# Changing a minibinder against tobacco glutathione S-transferase APIC

The target is glutathione S-transferase APIC from Nicotiana tabacum, and the binder is a helical protein of 92 residues.

Target sequence: MAIKVHGSPMSTATMRVAACLIEKDLDFELVPVDMVSGEHKKHPYLSLNPFGQVPAFEDGDLKLFESRAITQYIAHVYADNGYQLILQDPKKMPIMSVWMEVEGQKFEPHASKLTWELGIKPIIGMTTDDDAVKESEVQLSKVLDIYETRLAESKYLGGDSFTLVDLHHIPNIYYLMSTKVKEVFDSRPRVSAWCADILARPAWVKGLEKLQK

Starting binder: GDEDDFEDALAAILGNDEDIYEVIFQYIRIRHKLQKIIEKKDKSGADELMEEIEELEEKLEKLEKTSPNPRIVKMLRKQLEEILKELKKFRQ

The site combines a nonpolar stretch of the target (Met10, Trp116, Ile120, Ile123, Ile124, Tyr174, Tyr175) with charged residues such as Lys41, Glu66, Arg68 and Lys182. All structures and outcomes here are computed predictions, with no experiment to confirm them. Each mutant is compared with the baseline, the best design so far.

## 1. N16L

N16L reduces predicted binding. Asparagine and leucine at this loop position both touch target Val36, so the greasier side chain finds no new partner. Binder Phe25 also loses target Leu211, which may contribute.

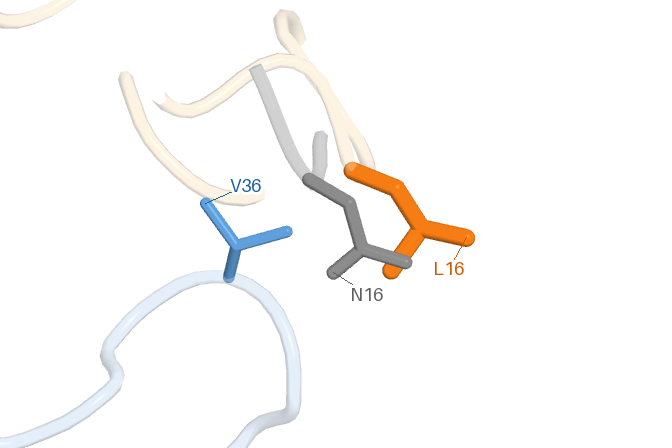
N16L beside target Val36, with the old side chain gray, the new one orange and target residues blue. These views use one predicted model apiece and draw its polar contacts as dashes; the text goes by what most predictions agree on, which may be fewer bonds.

## 2. G1E/Q79I

With G1E/Q79I, predicted binding is sharply reduced, and the mutant cannot be placed reliably. Binder Gly1 originally grazes target Glu66, Arg68 and Glu108, so a glutamate could meet repulsion. In helix 4, isoleucine cannot reproduce the side-chain hydrogen bond from Gln79 to the backbone of target Ile123. Either change could be responsible.

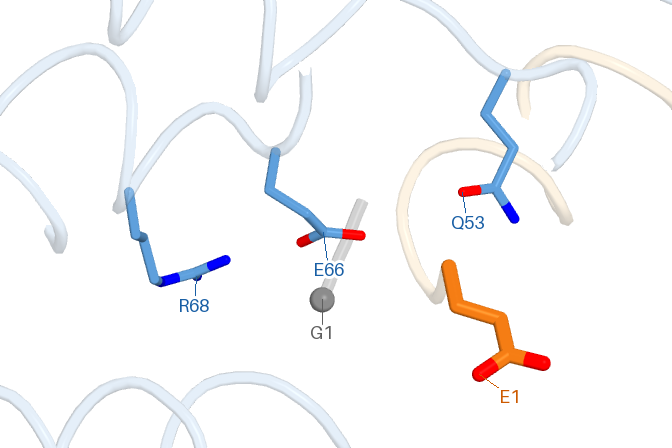
G1E, laid onto the earlier design's pose, with target Gln53, Glu66 and Arg68.

## 3. A9K

Predicted binding improves with A9K, which becomes the baseline. This helix 1 position lies against target Trp116 before and after. Lysine's long chain may cover more of the ring, or its charge may favor the aromatic face.

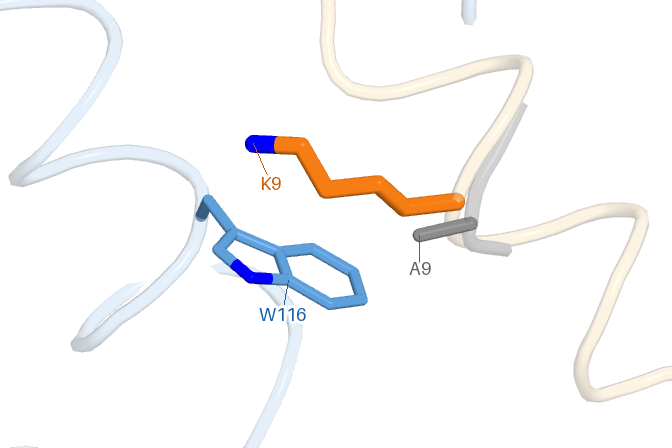
A9K beside target Trp116.

## 4. F6L/A11T

F6L/A11T greatly reduces predicted binding. In helix 1, binder Phe6 nestles among target Met10, Thr115, Trp116, Ile120 and Tyr175, whereas leucine reaches only Trp116 and Ile120. Position 11 trades target Met35 for Val36. An underfilled pocket is a plausible cause, though neither change is tested alone.

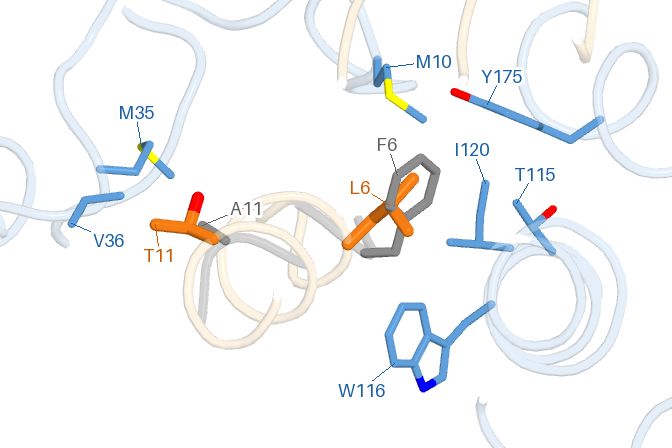
F6L/A11T with target Met10, Met35, Val36, Thr115, Trp116, Ile120 and Tyr175.

## 5. E39Y

Predicted binding is reduced by E39Y. Binder Glu39, in helix 2, forms a salt bridge with target Lys182, while the neutral tyrosine finds no lasting partner. The charge pair appears to matter.

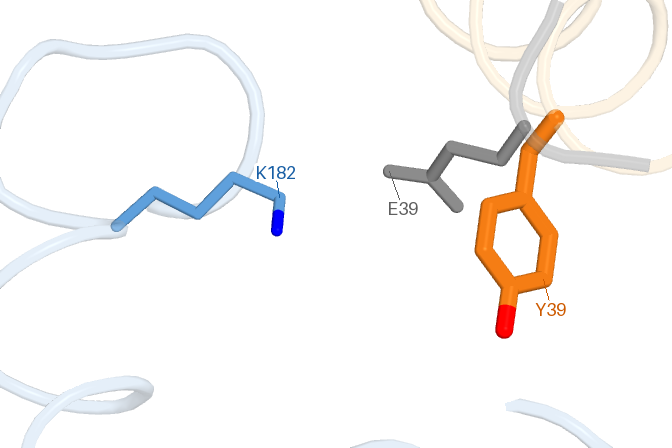
E39Y with target Lys182.

## 6. D2E/H32R

D2E/H32R brings a large reduction in predicted binding. Binder Asp2, in the opening loop, touches target Ala13 and hydrogen-bonds to Glu66 and Ser67, but the longer glutamate holds none of these. In helix 2, arginine stays against target Tyr174 while losing histidine's hydrogen bond to that backbone and its contact with Ser178. The two effects cannot be separated.

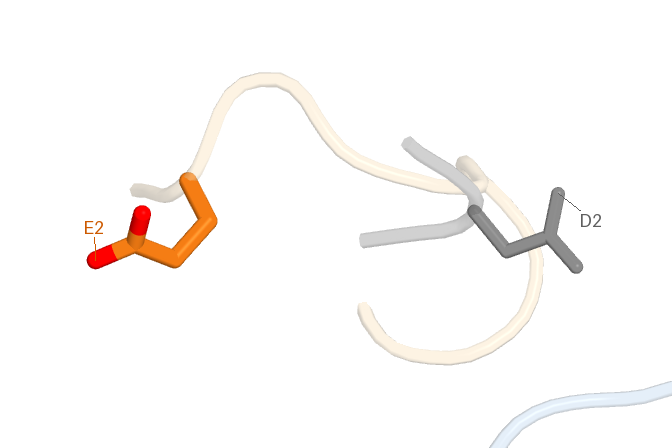
D2E, with the old binder laid onto the new pose and no target residue near enough to draw.

## 7. L14M

L14M leaves predicted binding reduced. Leucine in helix 1 only brushes target Ile124. Methionine settles against it, but binder Ile13 loses that same partner, so the change may simply displace a useful neighbor.

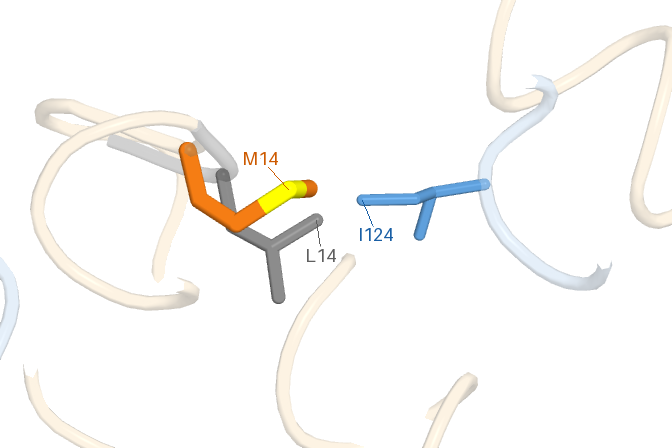
L14M beside target Ile124.

## 8. I24T

For I24T, predicted binding is strongly reduced. Binder Ile24, in helix 2, rests against target Met10 and Ile123, whereas threonine only skims Ile123 and Ile124. A smaller, polar side chain probably covers this nonpolar patch poorly.

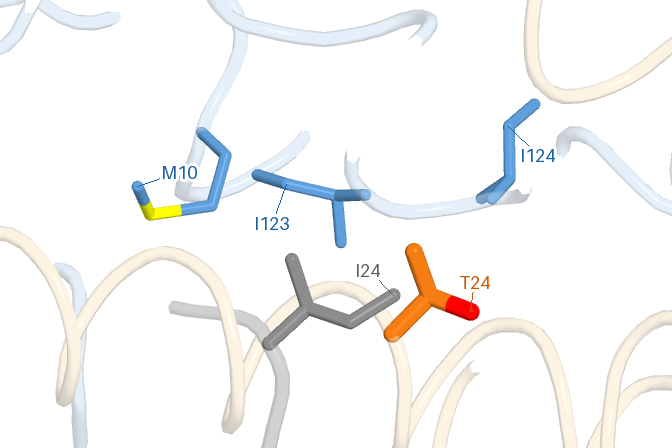
I24T with target Met10, Ile123 and Ile124.

## 9. D2P/H32F

Predicted binding is essentially unchanged by D2P/H32F, and the baseline stays. Proline gives up the hydrogen bonds of binder Asp2. Phenylalanine loses the hydrogen bond to target Tyr174 but lies against that residue, Met177 and Leu199. Either the new packing offsets the losses, or those bonds matter less than mutant 6 might suggest.

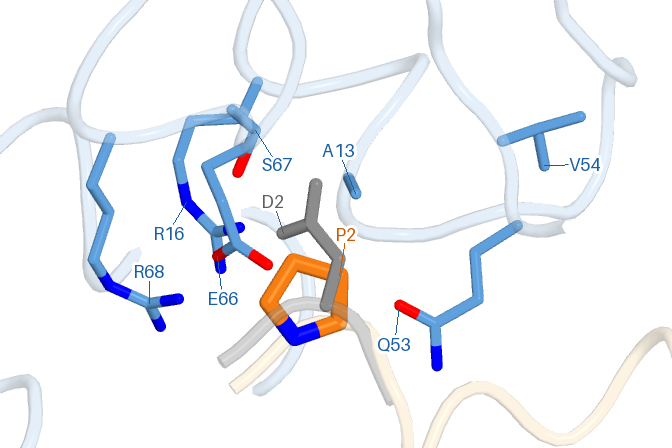
D2P with target Ala13, Arg16, Gln53, Val54, Glu66, Ser67 and Arg68.

## 10. D8E/Q79H

D8E/Q79H improves predicted binding and is carried forward. In helix 1, glutamate keeps the salt bridge to target Lys41 and adds contact with Met35, though the hydrogen bond to His40 is absent here. Binder His79 retains the bond to the backbone of target Ile123, leans against that residue and also bonds to the Pro122 backbone. Both changes could contribute.

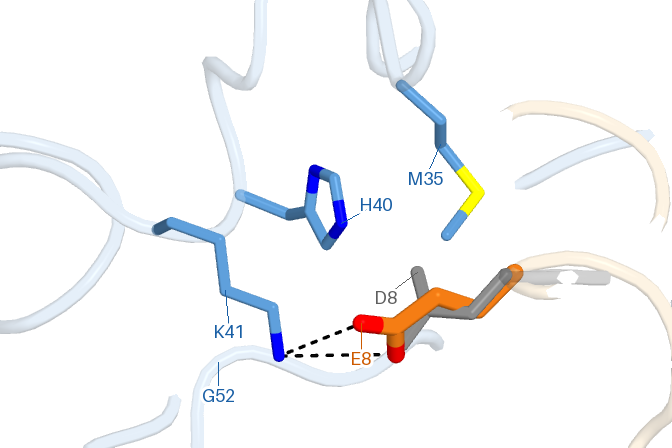
D8E with target Met35, His40, Lys41 and Gly52.

## 11. I13R/M75I

I13R/M75I leaves predicted binding about level and is not kept. Arginine in helix 1 preserves isoleucine's contacts with target Ile124 and Met126 but loses Trp116. Position 75, in helix 4, meets target Gly125 either way. Binder Asp2 and Glu7 gain contacts, perhaps balancing the losses.

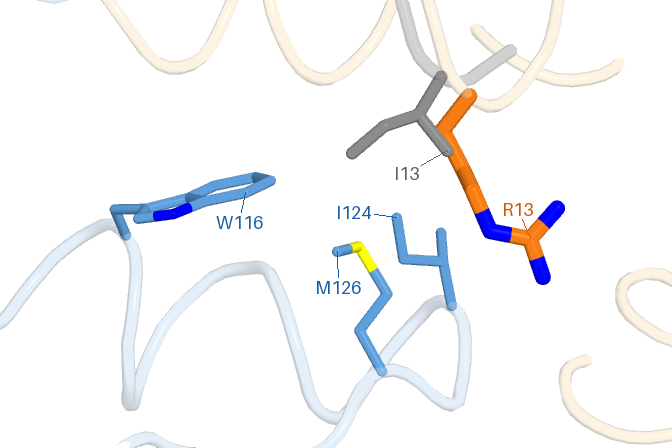
I13R with target Trp116, Ile124 and Met126.

## 12. D4Q/I28W

Predicted binding is heavily reduced with D4Q/I28W. Glutamine in the opening loop removes a like-charge pairing with target Glu108 and touches Pro109 instead. In helix 2, tryptophan keeps isoleucine's partners, target Ile123, Tyr174 and Tyr175, and adds Gly119 and Ser178. These apparent gains do not explain the result, although the bulky ring may crowd the interface.

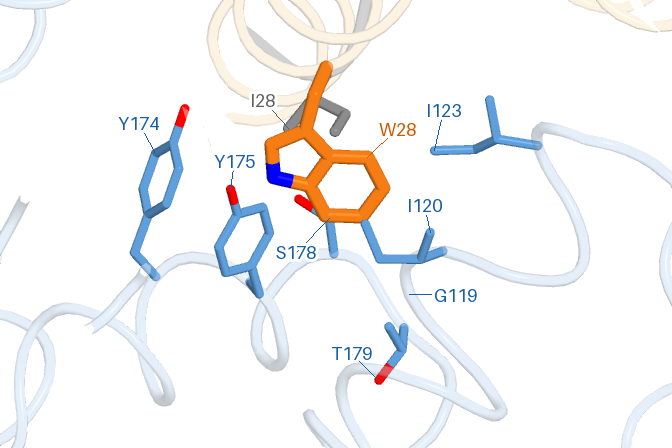
I28W with target Gly119, Ile120, Ile123, Tyr174, Tyr175, Ser178 and Thr179.

## 13. R31N

With R31N, predicted binding holds roughly steady, so the baseline remains. Binder Arg31, in helix 2, hydrogen-bonds to target Ser178, which the shorter asparagine scarcely reaches. That bond seems dispensable.

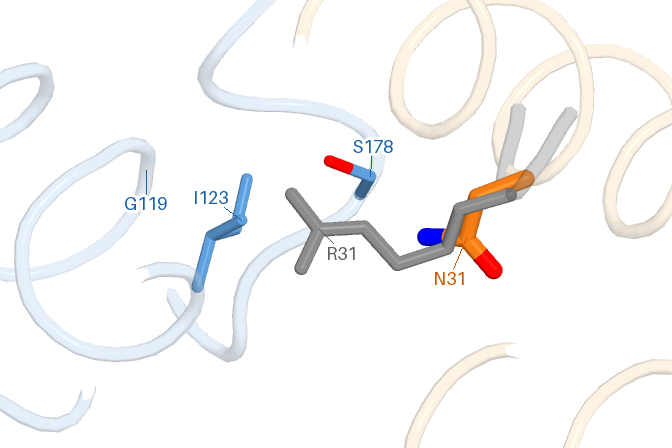
R31N with target Gly119, Ile123 and Ser178.

## 14. E3Q/R31K

E3Q/R31K makes no clear difference to predicted binding and is set aside. Glutamine removes a negative charge from the opening loop near target Glu66, and lysine bonds to the backbone of target Ser178. Position 31 again appears tolerant.

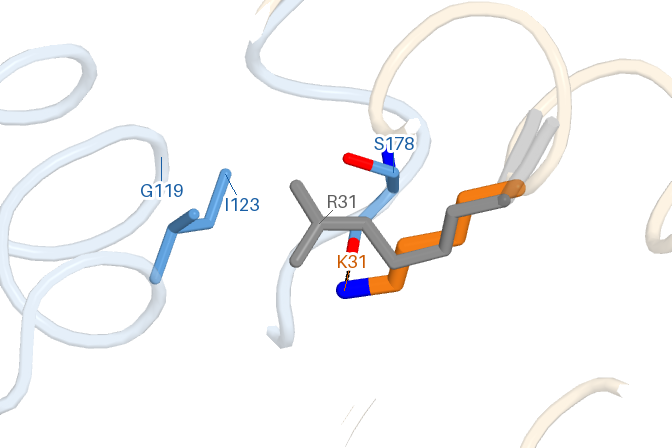
R31K with target Gly119, Ile123 and Ser178.

## 15. H32L

H32L reduces predicted binding. In this baseline, binder His32 simply rests against target Tyr174. Leucine adds target Met177 and Ser178, while binder Arg29 loses contact with target Gln212. Given the arginine and phenylalanine mutants, a ring may suit this position best, though both of those carry a second change.

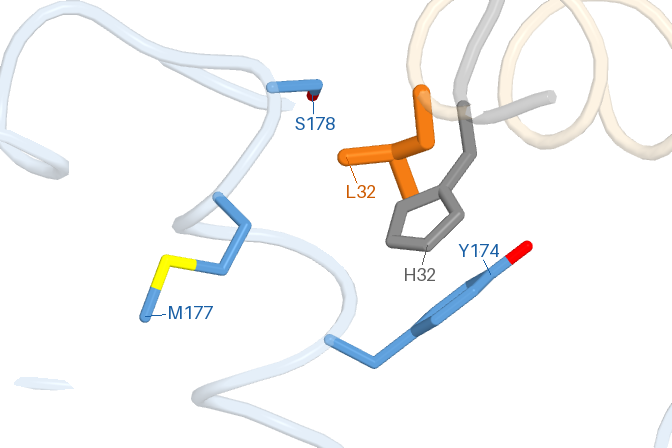
H32L with target Tyr174, Met177 and Ser178.

## 16. E8H

Predicted binding is reduced when E8H is introduced. Histidine keeps target Met35, reaches Gln53 and bonds to the backbone of Val54, but gives up the salt bridge to Lys41. Aspartate and glutamate both make that bridge, suggesting that negative charge is worth more here than the added contacts.

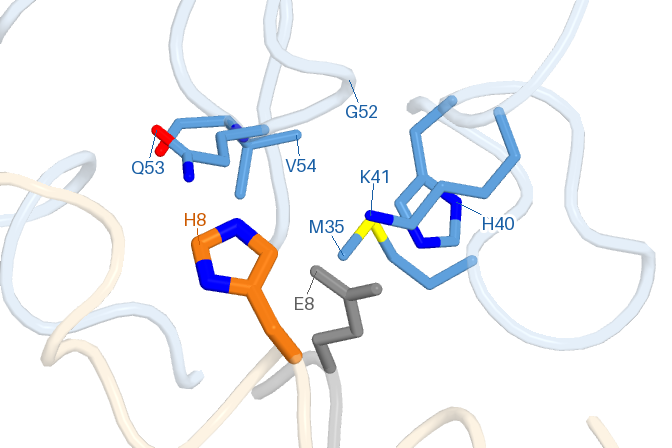
E8H with target Met35, His40, Lys41, Gly52, Gln53 and Val54.

## 17. Q35V/M75V

With Q35V/M75V, predicted binding is improved, giving a new baseline. Binder Val35, in helix 2, gives up glutamine's hydrogen bond to the target Met177 backbone and sits against Ser178 and Lys182. Binder Val75 still meets target Gly125. Compact side chains may fit more closely, but neither change is isolated. Binder Asp2 and Glu7 also gain contacts, as they do in mutant 11 without an improvement.

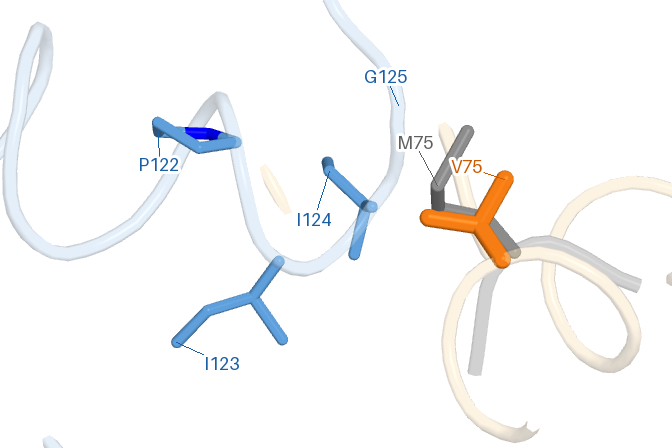
M75V with target Pro122, Ile123, Ile124 and Gly125.

## What this target wants from a binder

The best design carries D8E/A9K/Q35V/M75V/Q79H. Its interface is modelled with confidence, and its predicted binding is greatly improved over the start.

Final binder: GDEDDFEEKLAAILGNDEDIYEVIFQYIRIRHKLVKIIEKKDKSGADELMEEIEELEEKLEKLEKTSPNPRIVKVLRKHLEEILKELKKFRQ

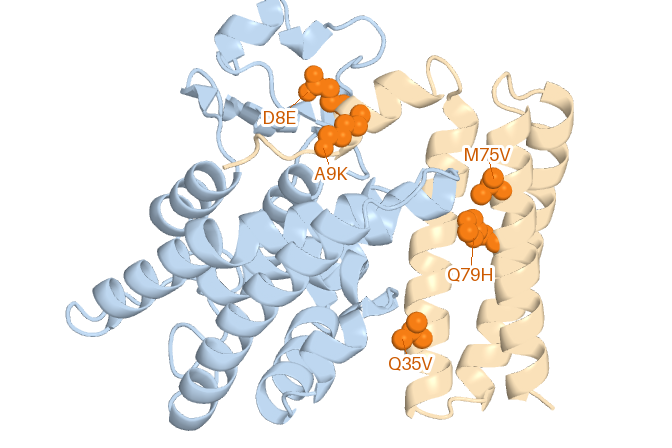
The final complex, with the target pale blue, the binder pale orange and side chains that differ from the start as orange spheres.

The predictions favor a well-fitted nonpolar center. Binder Phe6 fills the pocket by target Trp116 and Tyr175, Ile24 covers target Met10 and Ile123, and Ile28 meets target Ile123, Tyr174 and Tyr175. Binder Leu10 and Phe25 extend this surface but are never varied. The evidence is clearest for Ile24, since positions 6 and 28 change only in pairs.

Around that center, the predictions favor acids at binder positions 8 and 39, facing target Lys41 and Lys182, and lysine at 9 against target Trp116. A ring at 32 beside target Tyr174 and a hydrogen-bond donor at 79, facing the target backbone at Pro122 and Ile123, are more tentative preferences. Valines at binder positions 35 and 75 help as a pair, while position 31 accepts several polar residues.

The changes to avoid are those that remove either acid, make the center smaller or more polar, or possibly overfill it. Extra contacts alone are a poor guide, since the mutants carrying Trp28, Leu32 and His8 all touch more of the target at those positions yet show reduced predicted binding.